# Side-chain chemistry at an antibody interface with an archaeal glycogen-binding domain protein

A surface that mixes aromatic rings, charged groups and a loop of very small residues poses a compound chemical problem. A binder has to cover the rings, approach exposed backbone, and compensate any polar group that it removes from water. The site considered here, on the AMP-activated protein kinase glycogen-binding domain-containing protein of a Thermoplasmatota archaeon, was such a surface, and the binder was an antibody Fv. All structures were computed, and each change in binding reflects how a structure prediction model rated the variant's interface, with nothing measured.

Target sequence: MGRKGYKMKEDTVVFILEDHLDADEVFVVGNFMGWESGEKDWRMELVDGHWELEVEKDRLSGGFDEFTFVVDGEWLDADKDAENVNYCAGHGYRYVIE

Starting design: VH: QVQLVQSGAEVKKPGSSVKVSCKASGGTFYNGLTSWVRQAPGQGLEWMGGIVLKYDVTNYAQKFQGRVTITADESTSTAYMELSSLRSEDTAVYYCARTNTTEFSLAFWGQGTLVTVSS VL: DIQMTQSPSSLSASVGDRVTITCRASQSVYKFLNWYQQKPGKAPKLLIYAASKLQSGVPSRFSGSGSGTDFTLTISSLQPEDFATYYCQQDYSEYLTFGQGTKVEIK

Backbone model:
Amino acid sequence: MGRKGYKMKEDTVVFILEDHLDADEVFVVGNFMGWESGEKDWRMELVDGHWELEVEKDRLSGGFDEFTFVVDGEWLDADKDAENVNYCAGHGYRYVIE
Amino acid sequence: QVQLVQSGAEVKKPGSSVKVSCKASGGTFYNGLTSWVRQAPGQGLEWMGGIVLKYDVTNYAQKFQGRVTITADESTSTAYMELSSLRSEDTAVYYCARTNTTEFSLAFWGQGTLVTVSS
Amino acid sequence: DIQMTQSPSSLSASVGDRVTITCRASQSVYKFLNWYQQKPGKAPKLLIYAASKLQSGVPSRFSGSGSGTDFTLTISSLQPEDFATYYCQQDYSEYLTFGQGTKVEIK
Repeated sequence: MGRKGYKMKEDTVVFILEDHLDADEVFVVGNFMGWESGEKDWRMELVDGHWELEVEKDRLSGGFDEFTFVVDGEWLDADKDAENVNYCAGHGYRYVIE
Repeated sequence: QVQLVQSGAEVKKPGSSVKVSCKASGGTFYNGLTSWVRQAPGQGLEWMGGIVLKYDVTNYAQKFQGRVTITADESTSTAYMELSSLRSEDTAVYYCARTNTTEFSLAFWGQGTLVTVSS
Repeated sequence: DIQMTQSPSSLSASVGDRVTITCRASQSVYKFLNWYQQKPGKAPKLLIYAASKLQSGVPSRFSGSGSGTDFTLTISSLQPEDFATYYCQQDYSEYLTFGQGTKVEIK
């Protein structure tokens, strides 16, 4: 199981969630936006069988970044079997961008 | 709704071990973090470690690594903390605490178990 | 480990006073900061989670603010039952850490 949750492009990052296709709304939350759920700029769009959001790399911290998805108000655990996850005591797994 | 009941107070000699139990009721045991937090007389709160059965993860604070063992038995909804090689400075009240399922903060606390280590 | 430093270590105040307690983390914990109240002989009680969210059943005179490394717990109008020790605690990292505590005494 390789890296999950995002793809890096030249100038952008694309966040990707391939599950929860029947959800009403999905948001990205991470350290780079203060972990605030429900922010309009971080709302994902359902495209061709998956949720995605493309943002400029300068929206990230420029270093070690962590994120997950909020699906219909519920925070997801990152897939613990992915290569790019951290465990946070009390909060579970988060995806990592390096 | 979640209740945590700990085992009774213990008096121990230096060099021995103590095992404190924490039985949970009124919620799911599998998903939440169970933490152990101690407090020496007149001192602050000190996290020792925790366990999450869902992830098969046990973490220990570095100060206690090698002396503490945290386990849990899902069938009885009971967590355990065993501290070995006891010293007098291990005299403290030992609390178990658990997260709630929505915000993951330590919302539920046991009544505490006084462990006294004296010769 | 992320160190949490509270200020002041203790304070005395009168009923009705506005009380503020600060907590500083040695590195960013973003909003992953909790506040607890503890009365003598009792287990700690969660007051504030995620820096600013009020736990169910906690009076609205308690509030939390801050993010990153600097956080504040405020009691807008101190009541006699608020005599206690208050702890901040981060849960951002894989190791939980508490501040050393702030004892609030009623004059």

Residues are numbered sequentially along each chain, without an antibody numbering scheme. Antibody residues are marked heavy or light, and all others belong to the target.

In the starting model, heavy K54 formed a salt bridge with target D77, while heavy Y55 hydrogen-bonded to the same aspartate and lay against Y87, G92 and Y93. Heavy V57 and light E94 also rested on Y87. The target loop from A89 to H91 was surrounded by heavy L33, heavy F104, light D91, light S93 and light L96. Light Y30 and light F32 covered target W35, and light Y92 hydrogen-bonded to E66. Each trial applied mutations to the best design so far, termed the template.

## Trial 1: light F32V + E94S

Light F32V + E94S greatly reduced predicted binding, and the starting design remained the template. Light F32 had lain against target W35 and H91, and light E94 against Y87, but the variant could not be placed reliably on the target. Valine lacks the reach and flat face of phenylalanine, so lost aromatic packing was a plausible cause, although the serine may have contributed.

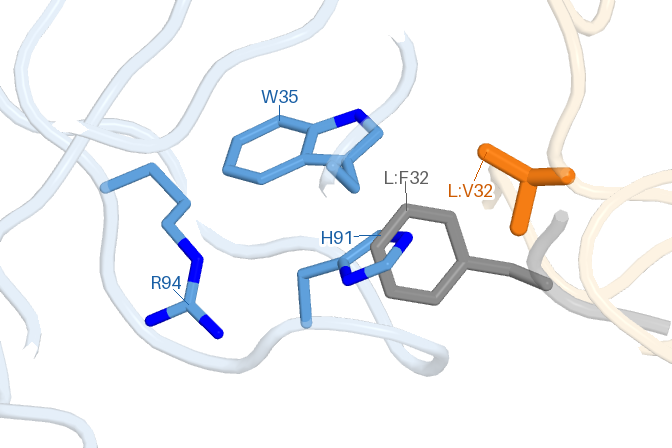
Light F32V beside target W35, H91 and R94, with the old side chain in gray, the new one in orange and target residues in blue. Here and below, any dashes link polar atoms that lie close in one sampled model; a bond that most other predictions lack is treated as absent in the text.

## Trial 2: heavy V57L + N59T

The modelled interface improved with heavy V57L + N59T, and this variant became the template. In CDR-H2, heavy L57 packed against target Y87 as the valine had, while heavy T59, like the asparagine, only grazed that ring. The longer leucine may have fitted the tyrosine better, but the contact partners were the same and neither mutation could be credited alone.

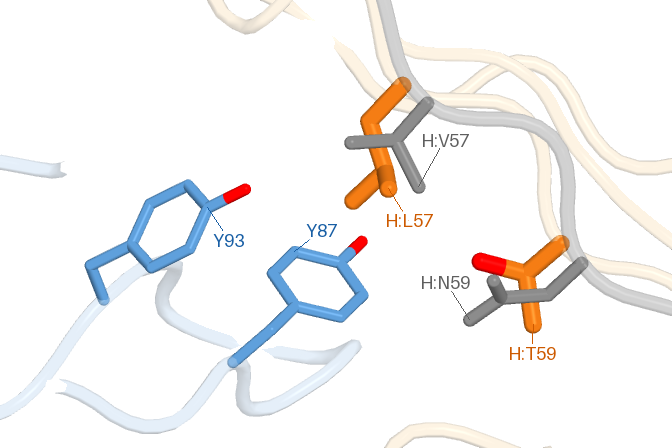
Heavy V57L + N59T with target Y87 and Y93.

## Trial 3: light Y30S

With light Y30S, the antibody was less likely to bind, by the model, and the tyrosine was retained. This CDR-L1 residue had rested on target N31 and W35, and its replacement left no dependable binding geometry. Serine keeps a hydroxyl but gives up the ring, which suggested that the bulk and reach of tyrosine mattered beside the tryptophan.

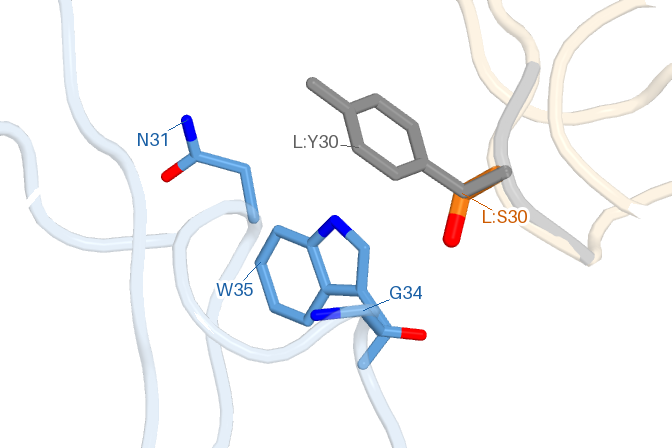
Light Y30S, laid onto the earlier design's pose, with target N31, G34 and W35.

## Trial 4: heavy Y55H + light D91Q + light L96G

The combination heavy Y55H + light D91Q + light L96G was computed to be unfavorable and was not kept. Heavy H55 preserved the hydrogen bond to target D77 and the packing with D77 and Y93, but lost the tyrosine's contacts with K80, Y87 and G92. Light G96 scarcely reached A89, against which the leucine had packed.

There were also gains. Light D91 only brushed C88 and A89 in this template, whereas the glutamine lay against G90, and heavy L57 picked up Y93. These additions apparently failed to offset the surface given up by the smaller side chains, though the individual effects were not separable.

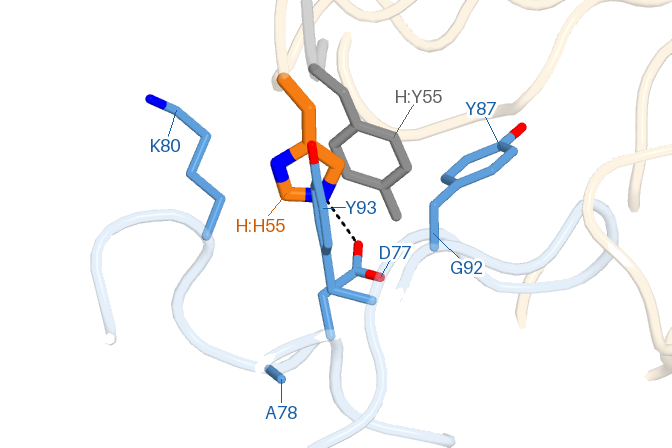
Heavy Y55H among target D77, A78, K80, Y87, G92 and Y93.

## Trial 5: heavy V52A + heavy L57G + light F32E

The modelled interface deteriorated sharply under heavy V52A + heavy L57G + light F32E, leaving the template as it was. Heavy L57 had packed against target Y87, heavy V52 had skimmed it, and light F32 had covered W35 and H91. No trustworthy arrangement emerged for the variant. Nonpolar surface was removed at both aromatic patches, and a carboxylate is costly to bury against a tryptophan, so several causes were possible.

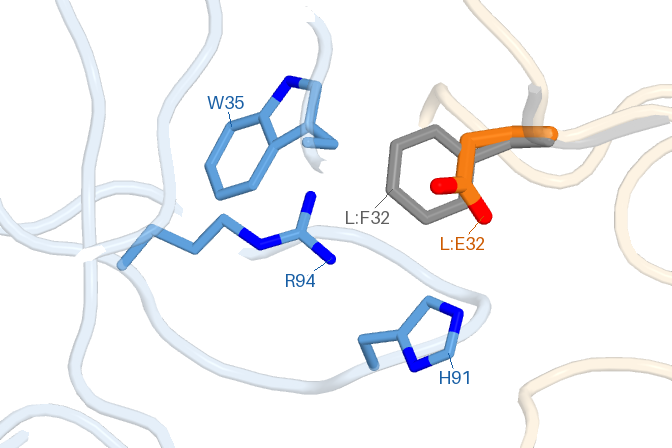
Light F32E, superimposed on the earlier design's pose, with target W35, H91 and R94.

## Trial 6: heavy T101L + T102D

Predicted binding was essentially unchanged by heavy T101L + T102D, and the pair was not adopted. Heavy position 101 made no consistent target contact with either side chain. Heavy T102 had lightly touched target E74, and the aspartate put a negative charge near that glutamate. Like charges repel, but the lack of a clear penalty suggested that these could move apart or were screened by solvent.

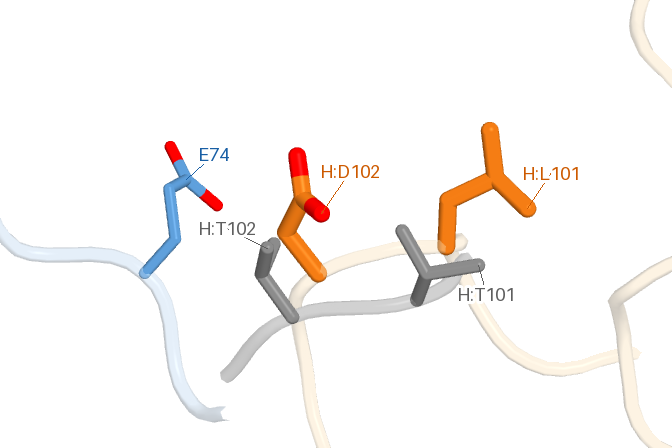
Heavy T101L + T102D with target E74.

## Trial 7: heavy L57F

Heavy L57F was computed to be about neutral, so leucine stayed. Both side chains packed against target Y87. An aromatic partner for the tyrosine evidently offered little beyond the nonpolar surface that leucine already supplied.

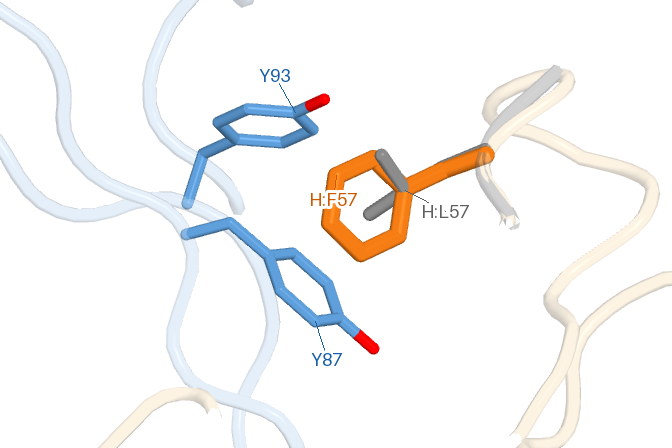
Heavy L57F next to target Y87 and Y93.

## Trial 8: heavy F104K

Heavy F104K greatly improved predicted binding and was carried forward. Although the phenylalanine had touched target G90 and H91 in the starting model, it had no persistent contact in the current template. The lysine packed against H91. Its flexible methylene chain can lie along a ring while the charged tip stays hydrated, which may have suited this CDR-H3 position better than a rigid phenyl group. Attraction to the generally acidic target was also conceivable, but the lysine formed no salt bridge.

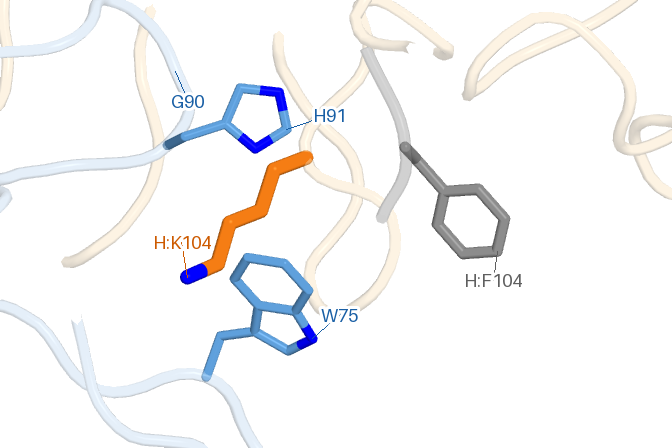
Heavy F104K with target W75, G90 and H91.

## Trial 9: light L96I

After light L96I, the antibody was about as likely to bind as before, by the model, and the template stood. Isoleucine met target A89 just as leucine had. The two are equal in size and similarly hydrophobic, and the alanine's small methyl group seemed indifferent to where they branched.

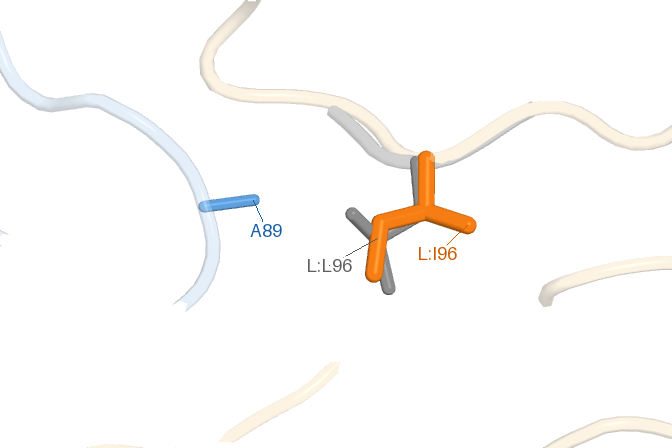
Light L96I beside target A89.

## Trial 10: light S93T + E94K + L96I

Light S93T + E94K + L96I was computed to be favorable, and all three mutations entered the template. Light S93 and light E94 had by then only glancing contact with target Y87, C88 and A89. In the variant, light T93 made a backbone-to-backbone hydrogen bond with A89 and light K94 packed against Y87, restoring interactions seen at these positions in the starting model. Light I96 remained against A89.

Because light L96I alone had been neutral, the gain probably involved one or both of the other mutations. The β-branched threonine may have steadied the CDR-L3 backbone, while lysine offered a longer aliphatic stretch to the tyrosine ring.

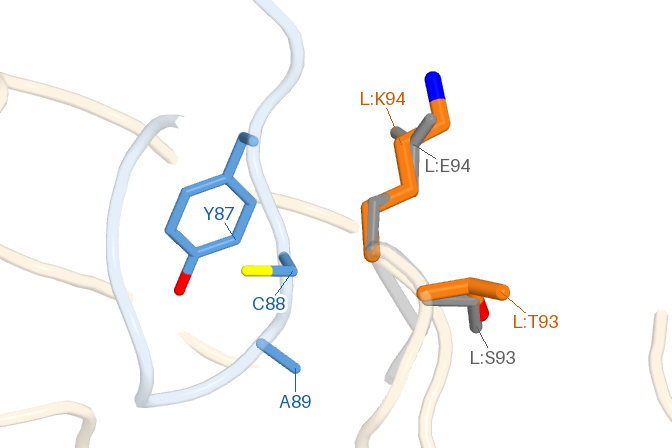
Light S93T + E94K along target Y87, C88 and A89.

## Trial 11: heavy G32A

Heavy G32A left the modelled interface much the same and was not retained. Neither residue held a contact with the target, so the added methyl group in CDR-H1 appeared to be tolerated without being useful.

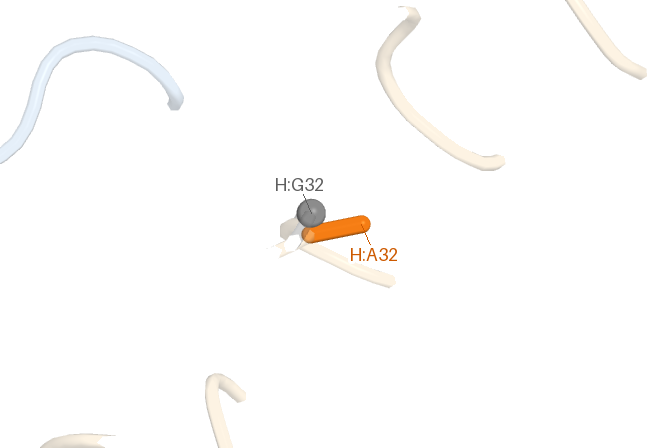
Heavy G32A, with no target residue close enough to be drawn.

## Trial 12: heavy T28S

No appreciable change in predicted binding followed heavy T28S, and the threonine was kept. Neither side chain engaged the target. Elsewhere, the hydrogen bond from light Y92 to target E66 disappeared at no evident cost, a change that the contacts at the mutated position did not explain.

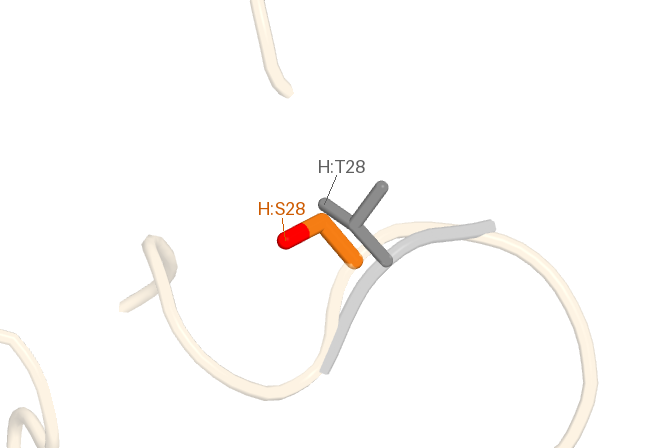
Heavy T28S, with no target residue within drawing distance.

## Trial 13: heavy T99S + heavy K104N + light Y92F

Heavy T99S + heavy K104N + light Y92F made the antibody far less likely to bind, by the model, and was discarded. Light Y92 had hydrogen-bonded to target W35 and E66 and packed against W35 and R94. Phenylalanine, lacking the hydroxyl, kept only the packing and a backbone hydrogen bond with R94. Heavy N104 lost the lysine's contact with H91 and merely grazed G90, while heavy S99 lost a marginal contact with G90. The losses at W35 and H91 seemed the likeliest causes, since the E66 bond had proved dispensable in trial 12, but their shares could not be assigned.

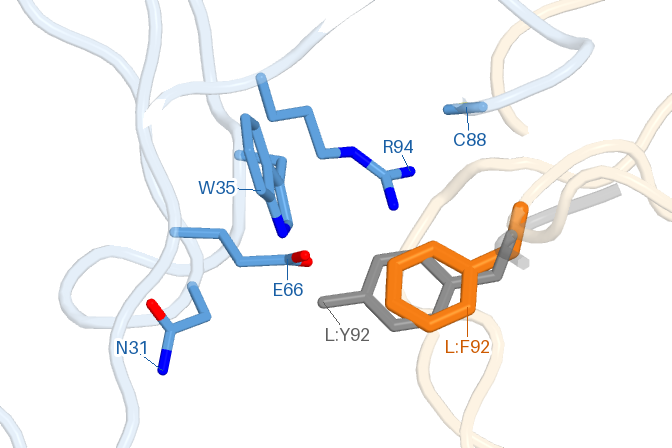
Light Y92F with target N31, W35, E66, C88 and R94.

## Trial 14: heavy L57W + heavy K104T + light K94Y

Predicted binding was strongly reduced by heavy L57W + heavy K104T + light K94Y, so the template was retained. Heavy W57 and light Y94 both still lay against target Y87. Heavy T104 exchanged the lysine's contact with H91 for packing against G90 and a hydrogen bond to its backbone.

Other contacts shifted as well. Light F32 left H91 for C88 and G90, heavy L33 lost G90, heavy Y55 lost G92, and heavy V52 gained Y87. Larger rings around Y87 may have displaced the antibody, or the shorter residue at heavy position 104 may have left H91 poorly covered. The new hydrogen bond was in any case insufficient compensation.

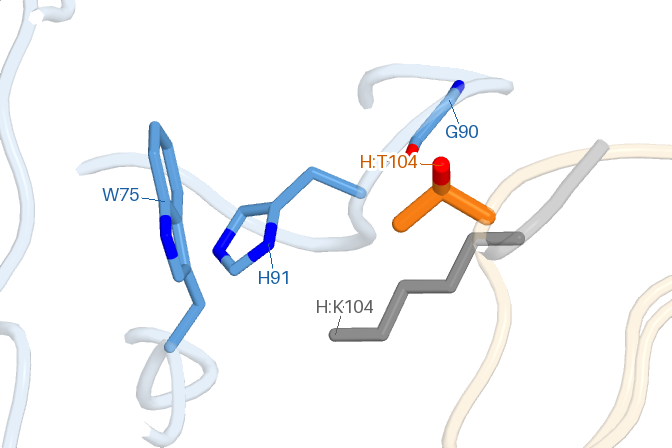
Heavy K104T near target W75, G90 and H91.

## Trial 15: heavy N31D

The computed effect of heavy N31D was negligible, and the mutation was not carried forward. Neither asparagine nor aspartate made a lasting target contact, so the new charge presumably had no close partner to attract or repel.

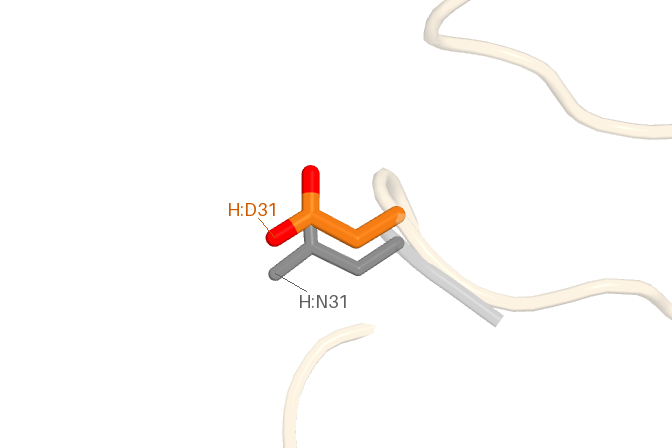
Heavy N31D, with no target residue near enough to show.

## Trial 16: heavy T101L

On its own, heavy T101L left predicted binding effectively unchanged, and the template stayed. As in trial 6, neither threonine nor leucine settled against the target. Extra hydrophobic surface generally helps only when it has something to cover.

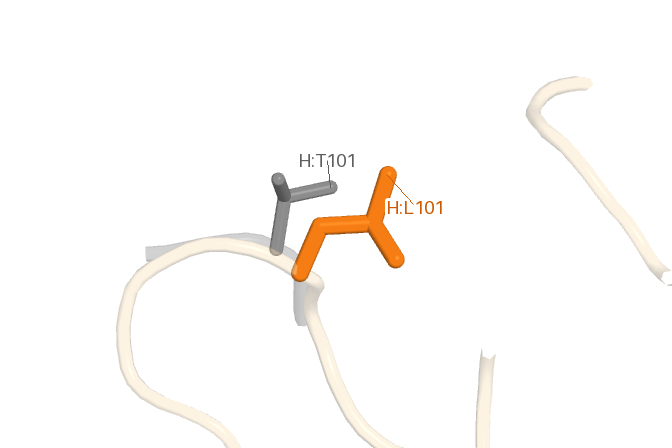
Heavy T101L, with the target too distant to be drawn.

## The resulting design

The best design was the template established in trial 10, which carried heavy V57L + N59T + F104K and light S93T + E94K + L96I.

Final sequence: VH: QVQLVQSGAEVKKPGSSVKVSCKASGGTFYNGLTSWVRQAPGQGLEWMGGIVLKYDLTTYAQKFQGRVTITADESTSTAYMELSSLRSEDTAVYYCARTNTTEKSLAFWGQGTLVTVSS VL: DIQMTQSPSSLSASVGDRVTITCRASQSVYKFLNWYQQKPGKAPKLLIYAASKLQSGVPSRFSGSGSGTDFTLTISSLQPEDFATYYCQQDYTKYITFGQGTKVEIK

Its predicted binding was greatly improved over the start, and its interface was modelled with confidence. That interface also included a salt bridge between the unmutated light K31 and target E36.

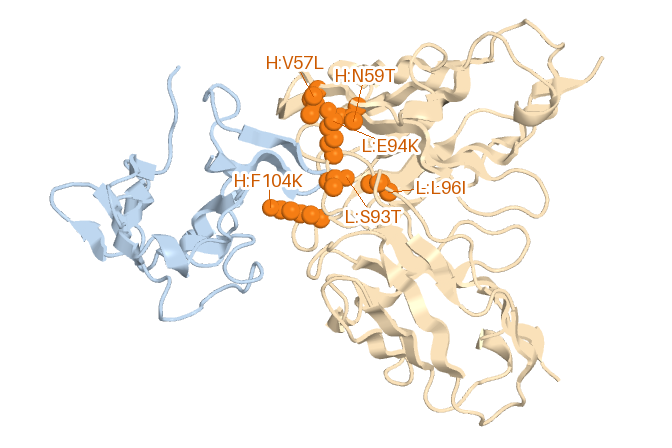
The whole final complex, with the target in pale blue, the binder in pale orange and side chains that differ from the start as orange spheres.

## What the predictions favored at this site

Around target W35, the predictions favored aromatic side chains at light positions 30, 32 and 92. The evidence was most direct for light Y30, which was mutated alone. Light F32 and the hydroxyl of light Y92 were removed only alongside other changes, each time with a large predicted loss.

At the target loop from A89 to H91, the clearest preference was for lysine at heavy position 104, lying against H91 together with light F32 and the hydrogen-bonding light D91. Target A89 was met by heavy L33, by the backbone of light T93, and equally well by leucine or isoleucine at light position 96. Target Y87 accepted leucine or phenylalanine at heavy position 57, and lysine at light position 94 belonged to a favorable combination. Heavy Y55 linked this patch to D77, whose salt bridge with heavy K54 was present in both the starting and final models but was never tested.

The predictions argued against small or acidic replacements for the rings at W35. Less directly, they disfavored glycine at packing positions, histidine at heavy position 55, short polar residues at heavy position 104 and the joint addition of bulky rings around Y87. Mutations at heavy positions 28, 31, 32, 101 and 102, which had little or no target contact, brought no computed gain. The favored binder kept W35, Y87 and H91 covered at once while supplying polar partners to the acidic residues around them.